# Editing a nanobody against a bacterial DUF2703 protein

The target was a bacterial DUF2703 domain-containing protein, possibly a single domain of it.

Target sequence: MKTIAICWKRLIDGQDRTCPRCDITGETVRSAADQLKKALSELGIEVILKTEALDFPMFSQDPLQSNRIWIGEKPLEEWVGASVGQSPCCDVCADSECRTLSIGDRTFEEIPERLIIQAGLLAAAELFAEEQAGDAR

Starting nanobody (VHH): DVQLVESGGGVVQPGGSLRLSCVASGYTSGILYMGWYRQAPGKEREKVAHIFRSGKLSYADSAKGRFTISRDESKNTVYLQMNSLRPEDTAAYYCRAEGAWDGEIYWGQGTLVTVSS

Modelled complex:
Amino acid sequence: MKTIAICWKRLIDGQDRTCPRCDITGETVRSAADQLKKALSELGIEVILKTEALDFPMFSQDPLQSNRIWIGEKPLEEWVGASVGQSPCCDVCADSECRTLSIGDRTFEEIPERLIIQAGLLAAAELFAEEQAGDAR
Amino acid sequence: DVQLVESGGGVVQPGGSLRLSCVASGYTSGILYMGWYRQAPGKEREKVAHIFRSGKLSYADSAKGRFTISRDESKNTVYLQMNSLRPEDTAAYYCRAEGAWDGEIYWGQGTLVTVSS
Repeated sequence: MKTIAICWKRLIDGQDRTCPRCDITGETVRSAADQLKKALSELGIEVILKTEALDFPMFSQDPLQSNRIWIGEKPLEEWVGASVGQSPCCDVCADSECRTLSIGDRTFEEIPERLIIQAGLLAAAELFAEEQAGDAR
Repeated sequence: DVQLVESGGGVVQPGGSLRLSCVASGYTSGILYMGWYRQAPGKEREKVAHIFRSGKLSYADSAKGRFTISRDESKNTVYLQMNSLRPEDTAAYYCRAEGAWDGEIYWGQGTLVTVSS
């Protein structure tokens, strides 16, 4: 059984709030993970979604940790060829700016299903390419 | 390609109630959430409530306890029941939807709510 872990981190404040971008990304990451589970189960791949809350001390050390998604060993931006940026955000993040992803002339403050599904399919293809190369794992 | 049409706005006295409706048409199966935003004169547009495709609800603090968002899936319609209305609720109310696949934003044309004696 091969496994692809999807990991999503976001800031949650002391009142259990997160920023609007993270609320929306939370919906798309859960939906994309479910779609990937269904699509890849017939190919012997188990998809596991892990979600993690950041507190303010961890967030303050590196605000760009919030709303970051990992697919297997690589962050989403590496899979889809995106650049990481930041933009003014919400009261939950205090004065910090929040993570964005840029691809071409598009900037994403919330991560749509398409990017997550694209990364998941690329990760699956990479697992198969390793197996065909004769990796005896 | 989604079209949103609101209805149900009007003039009410303080303490009154209104129910807003937003009918979605076109490619509605791809909608991640539908919801309501409002804009009072001289103010920025603000979220009132969202209902996600998953059924999750999200309310602004100003709406909690007084407003209820709900959905009739068979009619592709989202409702905002507004109770205990106050003069500060006076605004243009806009329906908003967001596509799940690529994050496309759709707006209705708005419906006016006036709360005055």

The site on the target combined a helical stretch carrying D23, I24, E27, T28 and S31 with a segment running from strand residue R106, through loop residue E110, to helical E113, R114 and I117. Numbering is sequential along each chain and follows no antibody scheme. Binding was never measured; all structures and outcomes here came from computational prediction. Each variant made one edit to the incumbent, the best binder so far.

## CDR1 and CDR2 around target E27

With L32V in CDR1, predicted binding was weaker. Leucine had rested against target E27 and T28, whereas the shorter valine met I24 and E27. Binder R53 also lost its hydrogen bond to target S31. New CDR2 contacts, including a salt bridge from R53 to target E27, apparently did not compensate.

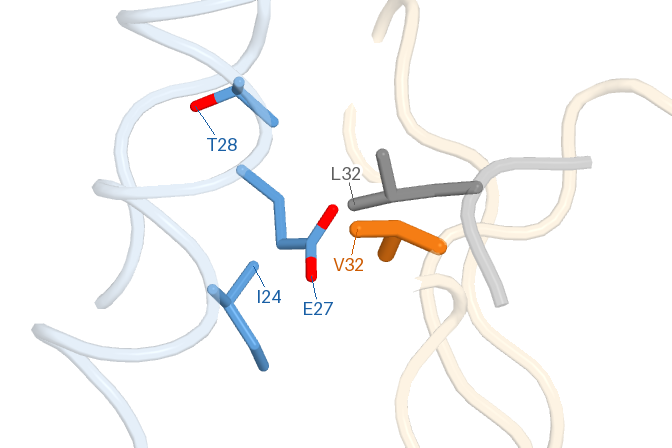
L32V beside target I24, E27 and T28, with the old side chain gray, the new one orange and target residues blue. In every panel, a dashed line is a polar contact in that particular model; a bond that most other predictions lack is treated as absent in the text.

K56R in CDR2 outperformed the starting design in silico and became the incumbent. Lysine had formed a salt bridge with target D23 alone. Arginine paired with both D23 and E27 and hydrogen-bonded to the D23 backbone, probably because its broad guanidinium group could span the neighboring acids.

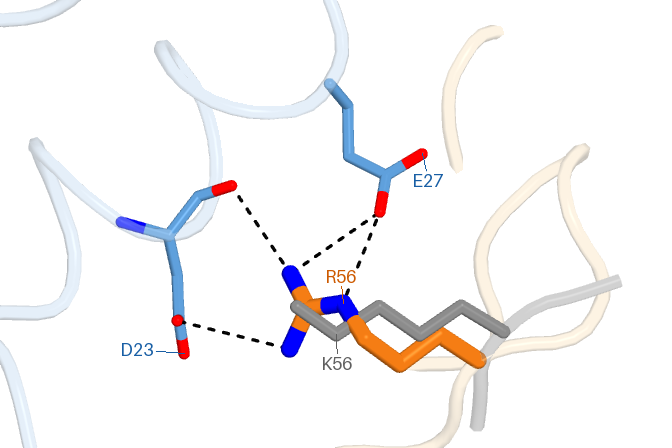
K56R with target D23 and E27.

Back in CDR1, L32F made predicted affinity much lower. The ring kept leucine's contacts with target E27 and T28 and added I24. Other contacts appeared too, but binder D102 lost its salt bridges to target R106 and R114, suggesting that the extra bulk shifted the nanobody at CDR3's expense.

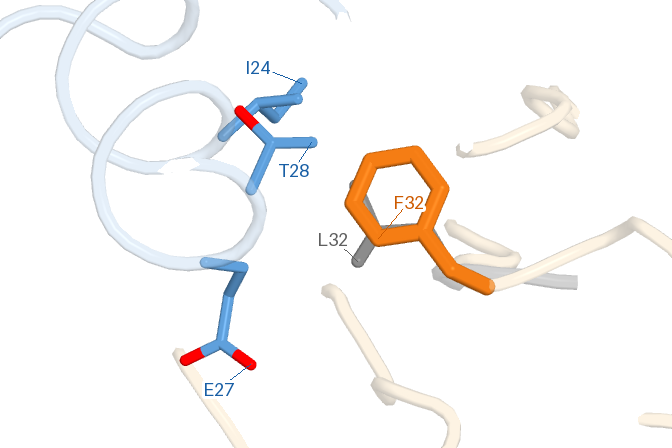
L32F with target I24, E27 and T28.

## CDR3 at target E113 and R114

The CDR3 edit A100L was predicted to be neutral and was not kept. Leucine preserved alanine's packing and backbone hydrogen bond with target E113 and also reached T28 and S31. These gains may have been offset as binder L32 left target T28 and binder R53 lost its salt bridge to target E113.

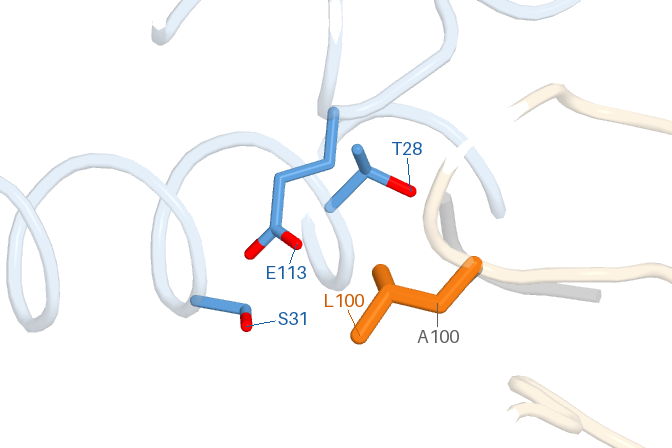
A100L with target T28, S31 and E113.

With A100N, the modelled interface deteriorated sharply. Asparagine retained alanine's contacts and added a hydrogen bond to target E113, while binder R53 again lost its salt bridge. The neutral leucine variant shared that loss, so it could not explain the drop alone. Partly burying a polar amide may have carried a further cost.

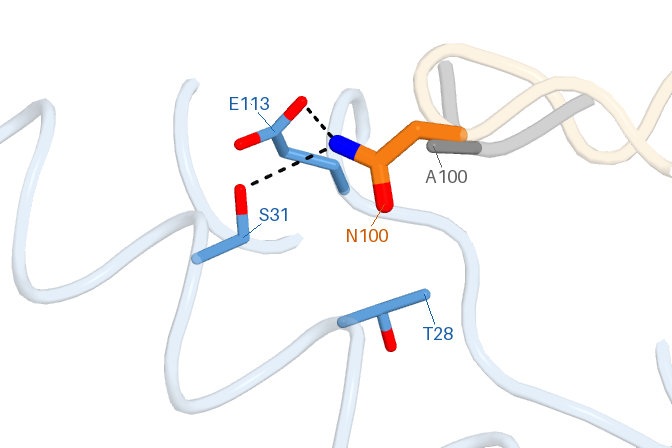
A100N with target T28, S31 and E113.

At the next CDR3 position, W101M underperformed in silico. Methionine kept tryptophan's backbone hydrogen bond to target R114 and its packing against R114 and I117, and also touched E113. However, binder D102 lost its salt bridge to target R106. The rigid indole may have supported the loop better than a flexible chain.

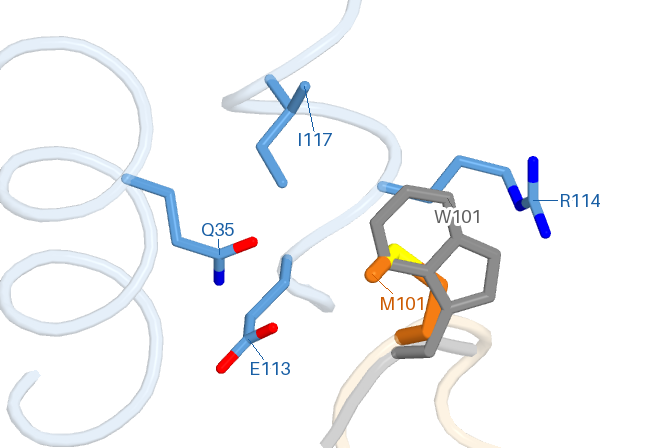
W101M with target Q35, E113, R114 and I117.

## Along the target helix from D23 to T28

S58Y in CDR2 was predicted to be deleterious. Serine had only grazed target D23, and tyrosine merely brushed P20. The larger side chain found no substantial partner, but the contacts did not otherwise explain the decline.

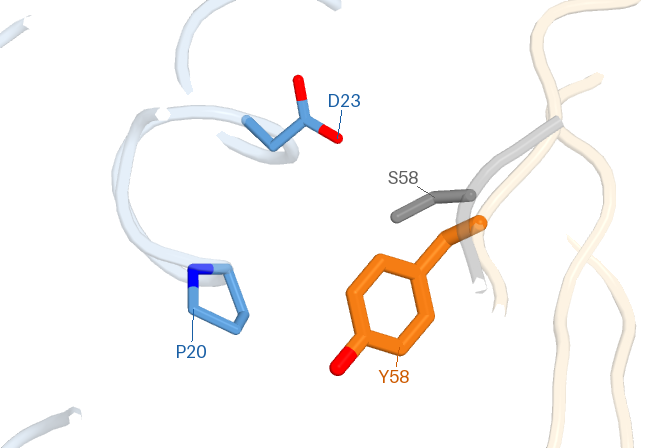
S58Y with target P20 and D23.

Predicted binding was far weaker after L32P in CDR1. Leucine had lain against target E27 and T28, but the proline variant could not be placed reliably on the target. Proline restricts the backbone and lacks an amide hydrogen, so it may have distorted the loop.

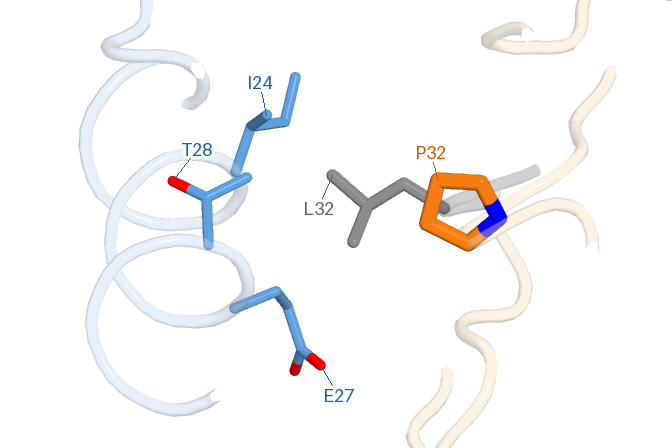
L32P laid onto the incumbent's pose, with target I24, E27 and T28.

The CDR2 variant R56Y underperformed the incumbent by a wide margin in silico. Tyrosine touched target D23 and hydrogen-bonded to it, but arginine's salt bridges to D23 and E27 were gone. Together with the lysine comparison, this suggested that the acidic patch favored a positive charge able to reach both residues.

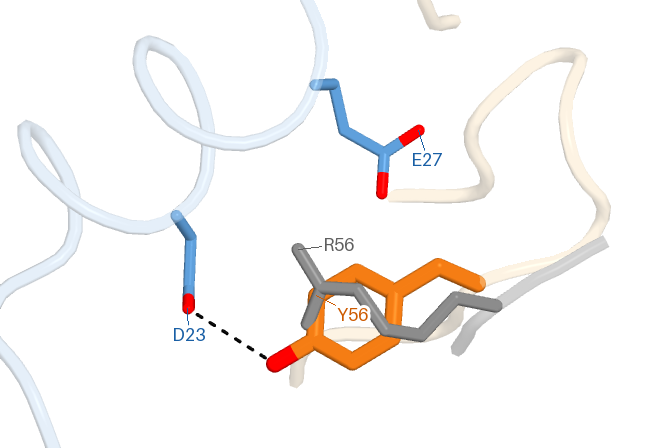
R56Y with target D23 and E27.

## CDR3 and the charges around target E110

D102E in CDR3 was predicted to be strongly deleterious. Aspartate had formed salt bridges with target R106 and R114, plus a backbone hydrogen bond to R106. Glutamate yielded no dependable binding arrangement. Since the charge was unchanged, the extra methylene presumably did not suit the local geometry.

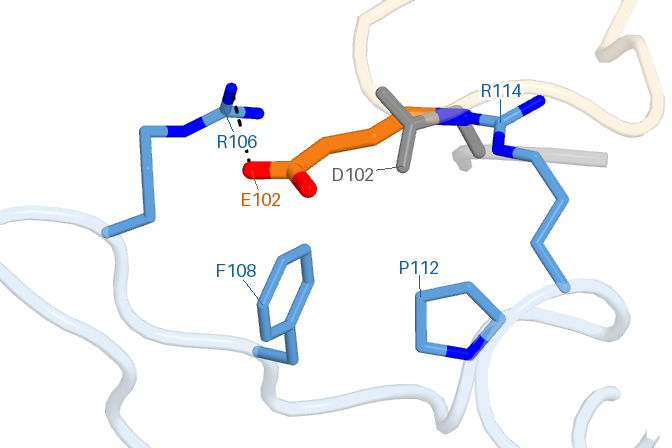
D102E with target R106, F108, P112 and R114.

With E98G, also in CDR3, predicted affinity was much higher, and this variant became the incumbent. Glutamate had held a negative charge near target E110, which glycine scarcely contacted. Binder Y33 now packed against and hydrogen-bonded to that acid, and framework K47 reached target P20. Relief of repulsion, with room for Y33, probably outweighed the loss of binder D102's bonds to target R106 and of binder A100's packing against target E113.

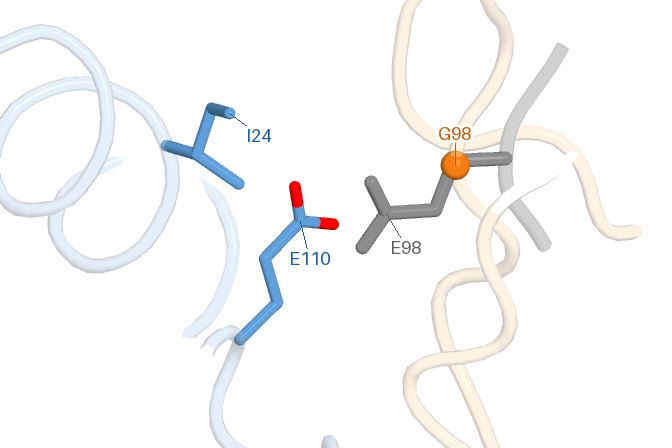
E98G with target I24 and E110.

## CDR2 and CDR3 across the site

F52Y in CDR2 left predicted binding essentially unchanged, so phenylalanine stayed. Both rings lay against target D23, I24 and E27. The tyrosine hydroxyl added a hydrogen bond to D23, which may have only repaid the cost of shedding water.

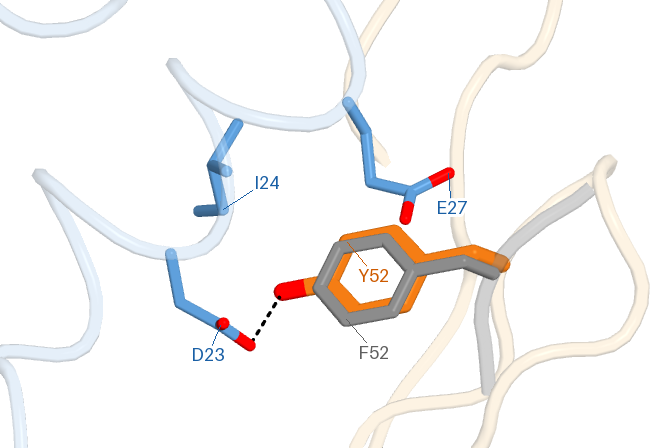
F52Y with target D23, I24 and E27.

The modelled interface deteriorated with I105L in CDR3. Isoleucine had leaned on target E110, whereas leucine made no lasting target contact, and binder Y33 also lost its hold on that residue. Although some contacts returned elsewhere, isoleucine's branching near the backbone seemed to organize this patch better.

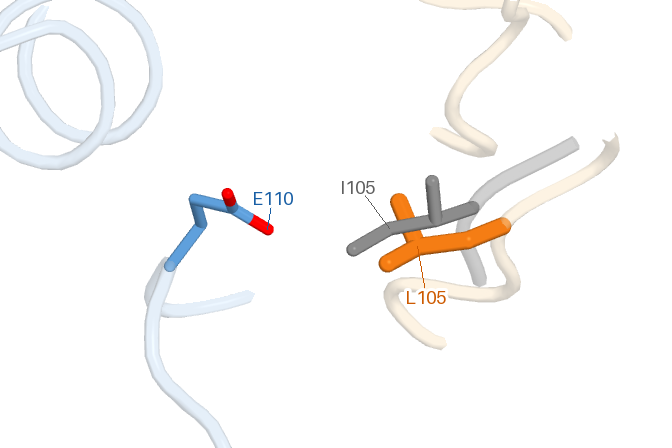
I105L with target E110.

S58G in CDR2 gave much weaker predicted binding. In this incumbent, serine hydrogen-bonded to target D23, and glycine offered no steady contact. Binder H50 and I105 also came away from target I24 and E110, respectively, although binder D102 regained target R106. As tyrosine had also underperformed earlier, a small polar side chain appeared to fit best.

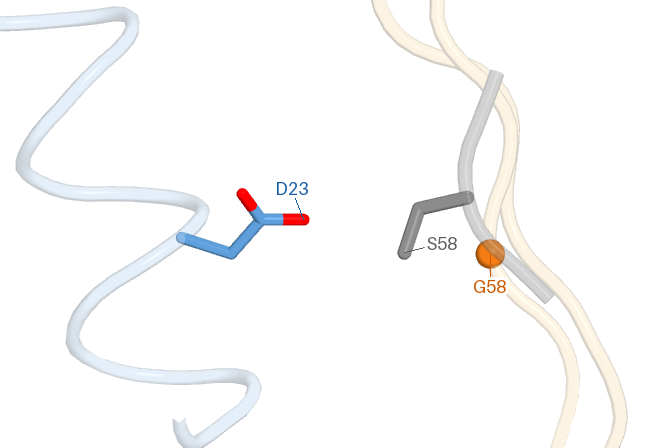
S58G with target D23.

For G103E in CDR3, predicted affinity was far lower. Glycine had made only glancing contact with target E110 and P112. Glutamate pressed against target F108 and E110 and hydrogen-bonded to the E110 backbone, but brought two negative charges together, and binder Y33 lost its contacts there. Repulsion probably outweighed the added packing, echoing binder E98.

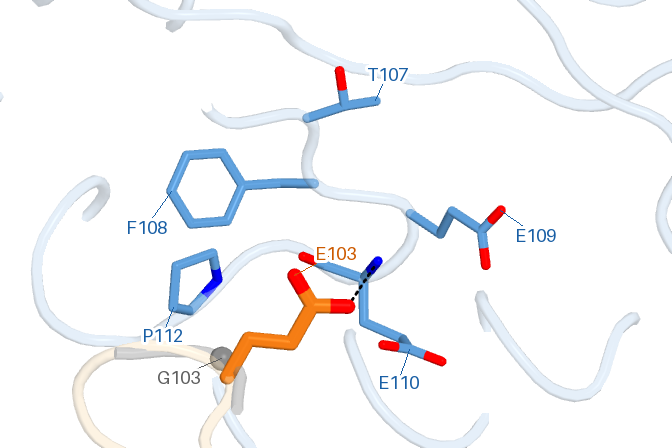
G103E with target T107, F108, E109, E110 and P112.

S54T in CDR2 performed about as well as the incumbent in silico and was not carried forward. Serine's hydrogen bond to target E27 gave way to a faint contact from threonine. That bond may have mattered little because other binder residues also engaged this acid.

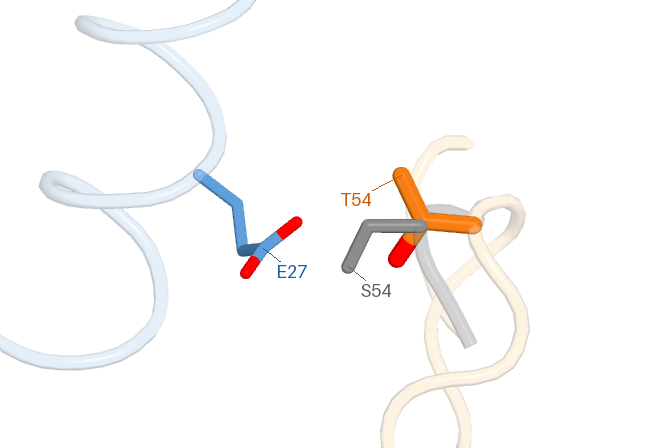
S54T with target E27.

## The whole interface

The best design carried K56R and E98G. It far outperformed the starting nanobody in silico, and its interface was predicted with confidence.

Final sequence: DVQLVESGGGVVQPGGSLRLSCVASGYTSGILYMGWYRQAPGKEREKVAHIFRSGRLSYADSAKGRFTISRDESKNTVYLQMNSLRPEDTAAYYCRAGGAWDGEIYWGQGTLVTVSS

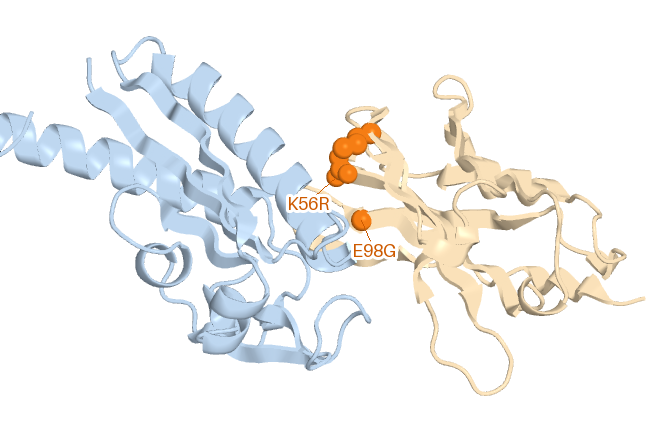
The final complex, with the target pale blue, the binder pale orange and the side chains that differ from the start as orange spheres.

Along the target's D23 to S31 helix, the predictions favored arginine at binder position 56 to pair with both acids, leucine at 32 and serine at 58. Either phenylalanine or tyrosine served at binder position 52, and either serine or threonine at 54.

Around target E110, they favored a binder without closely approaching acids: glycine at 98 and 103 and isoleucine at 105, with Y33 supplying a hydrogen bond and R96 a salt bridge. At target E113 and R114, they favored backbone pairing through alanine or leucine at binder position 100 and tryptophan at 101, with aspartate at 102 complementing the target arginine.

The predictions argued against valine, phenylalanine or proline at binder position 32, tyrosine at 56, tyrosine or glycine at 58, asparagine at 100 and methionine at 101. Even the conservative edits D102E and I105L were disfavored. Overall, they rewarded matched charge and close fit more consistently than additional contacts.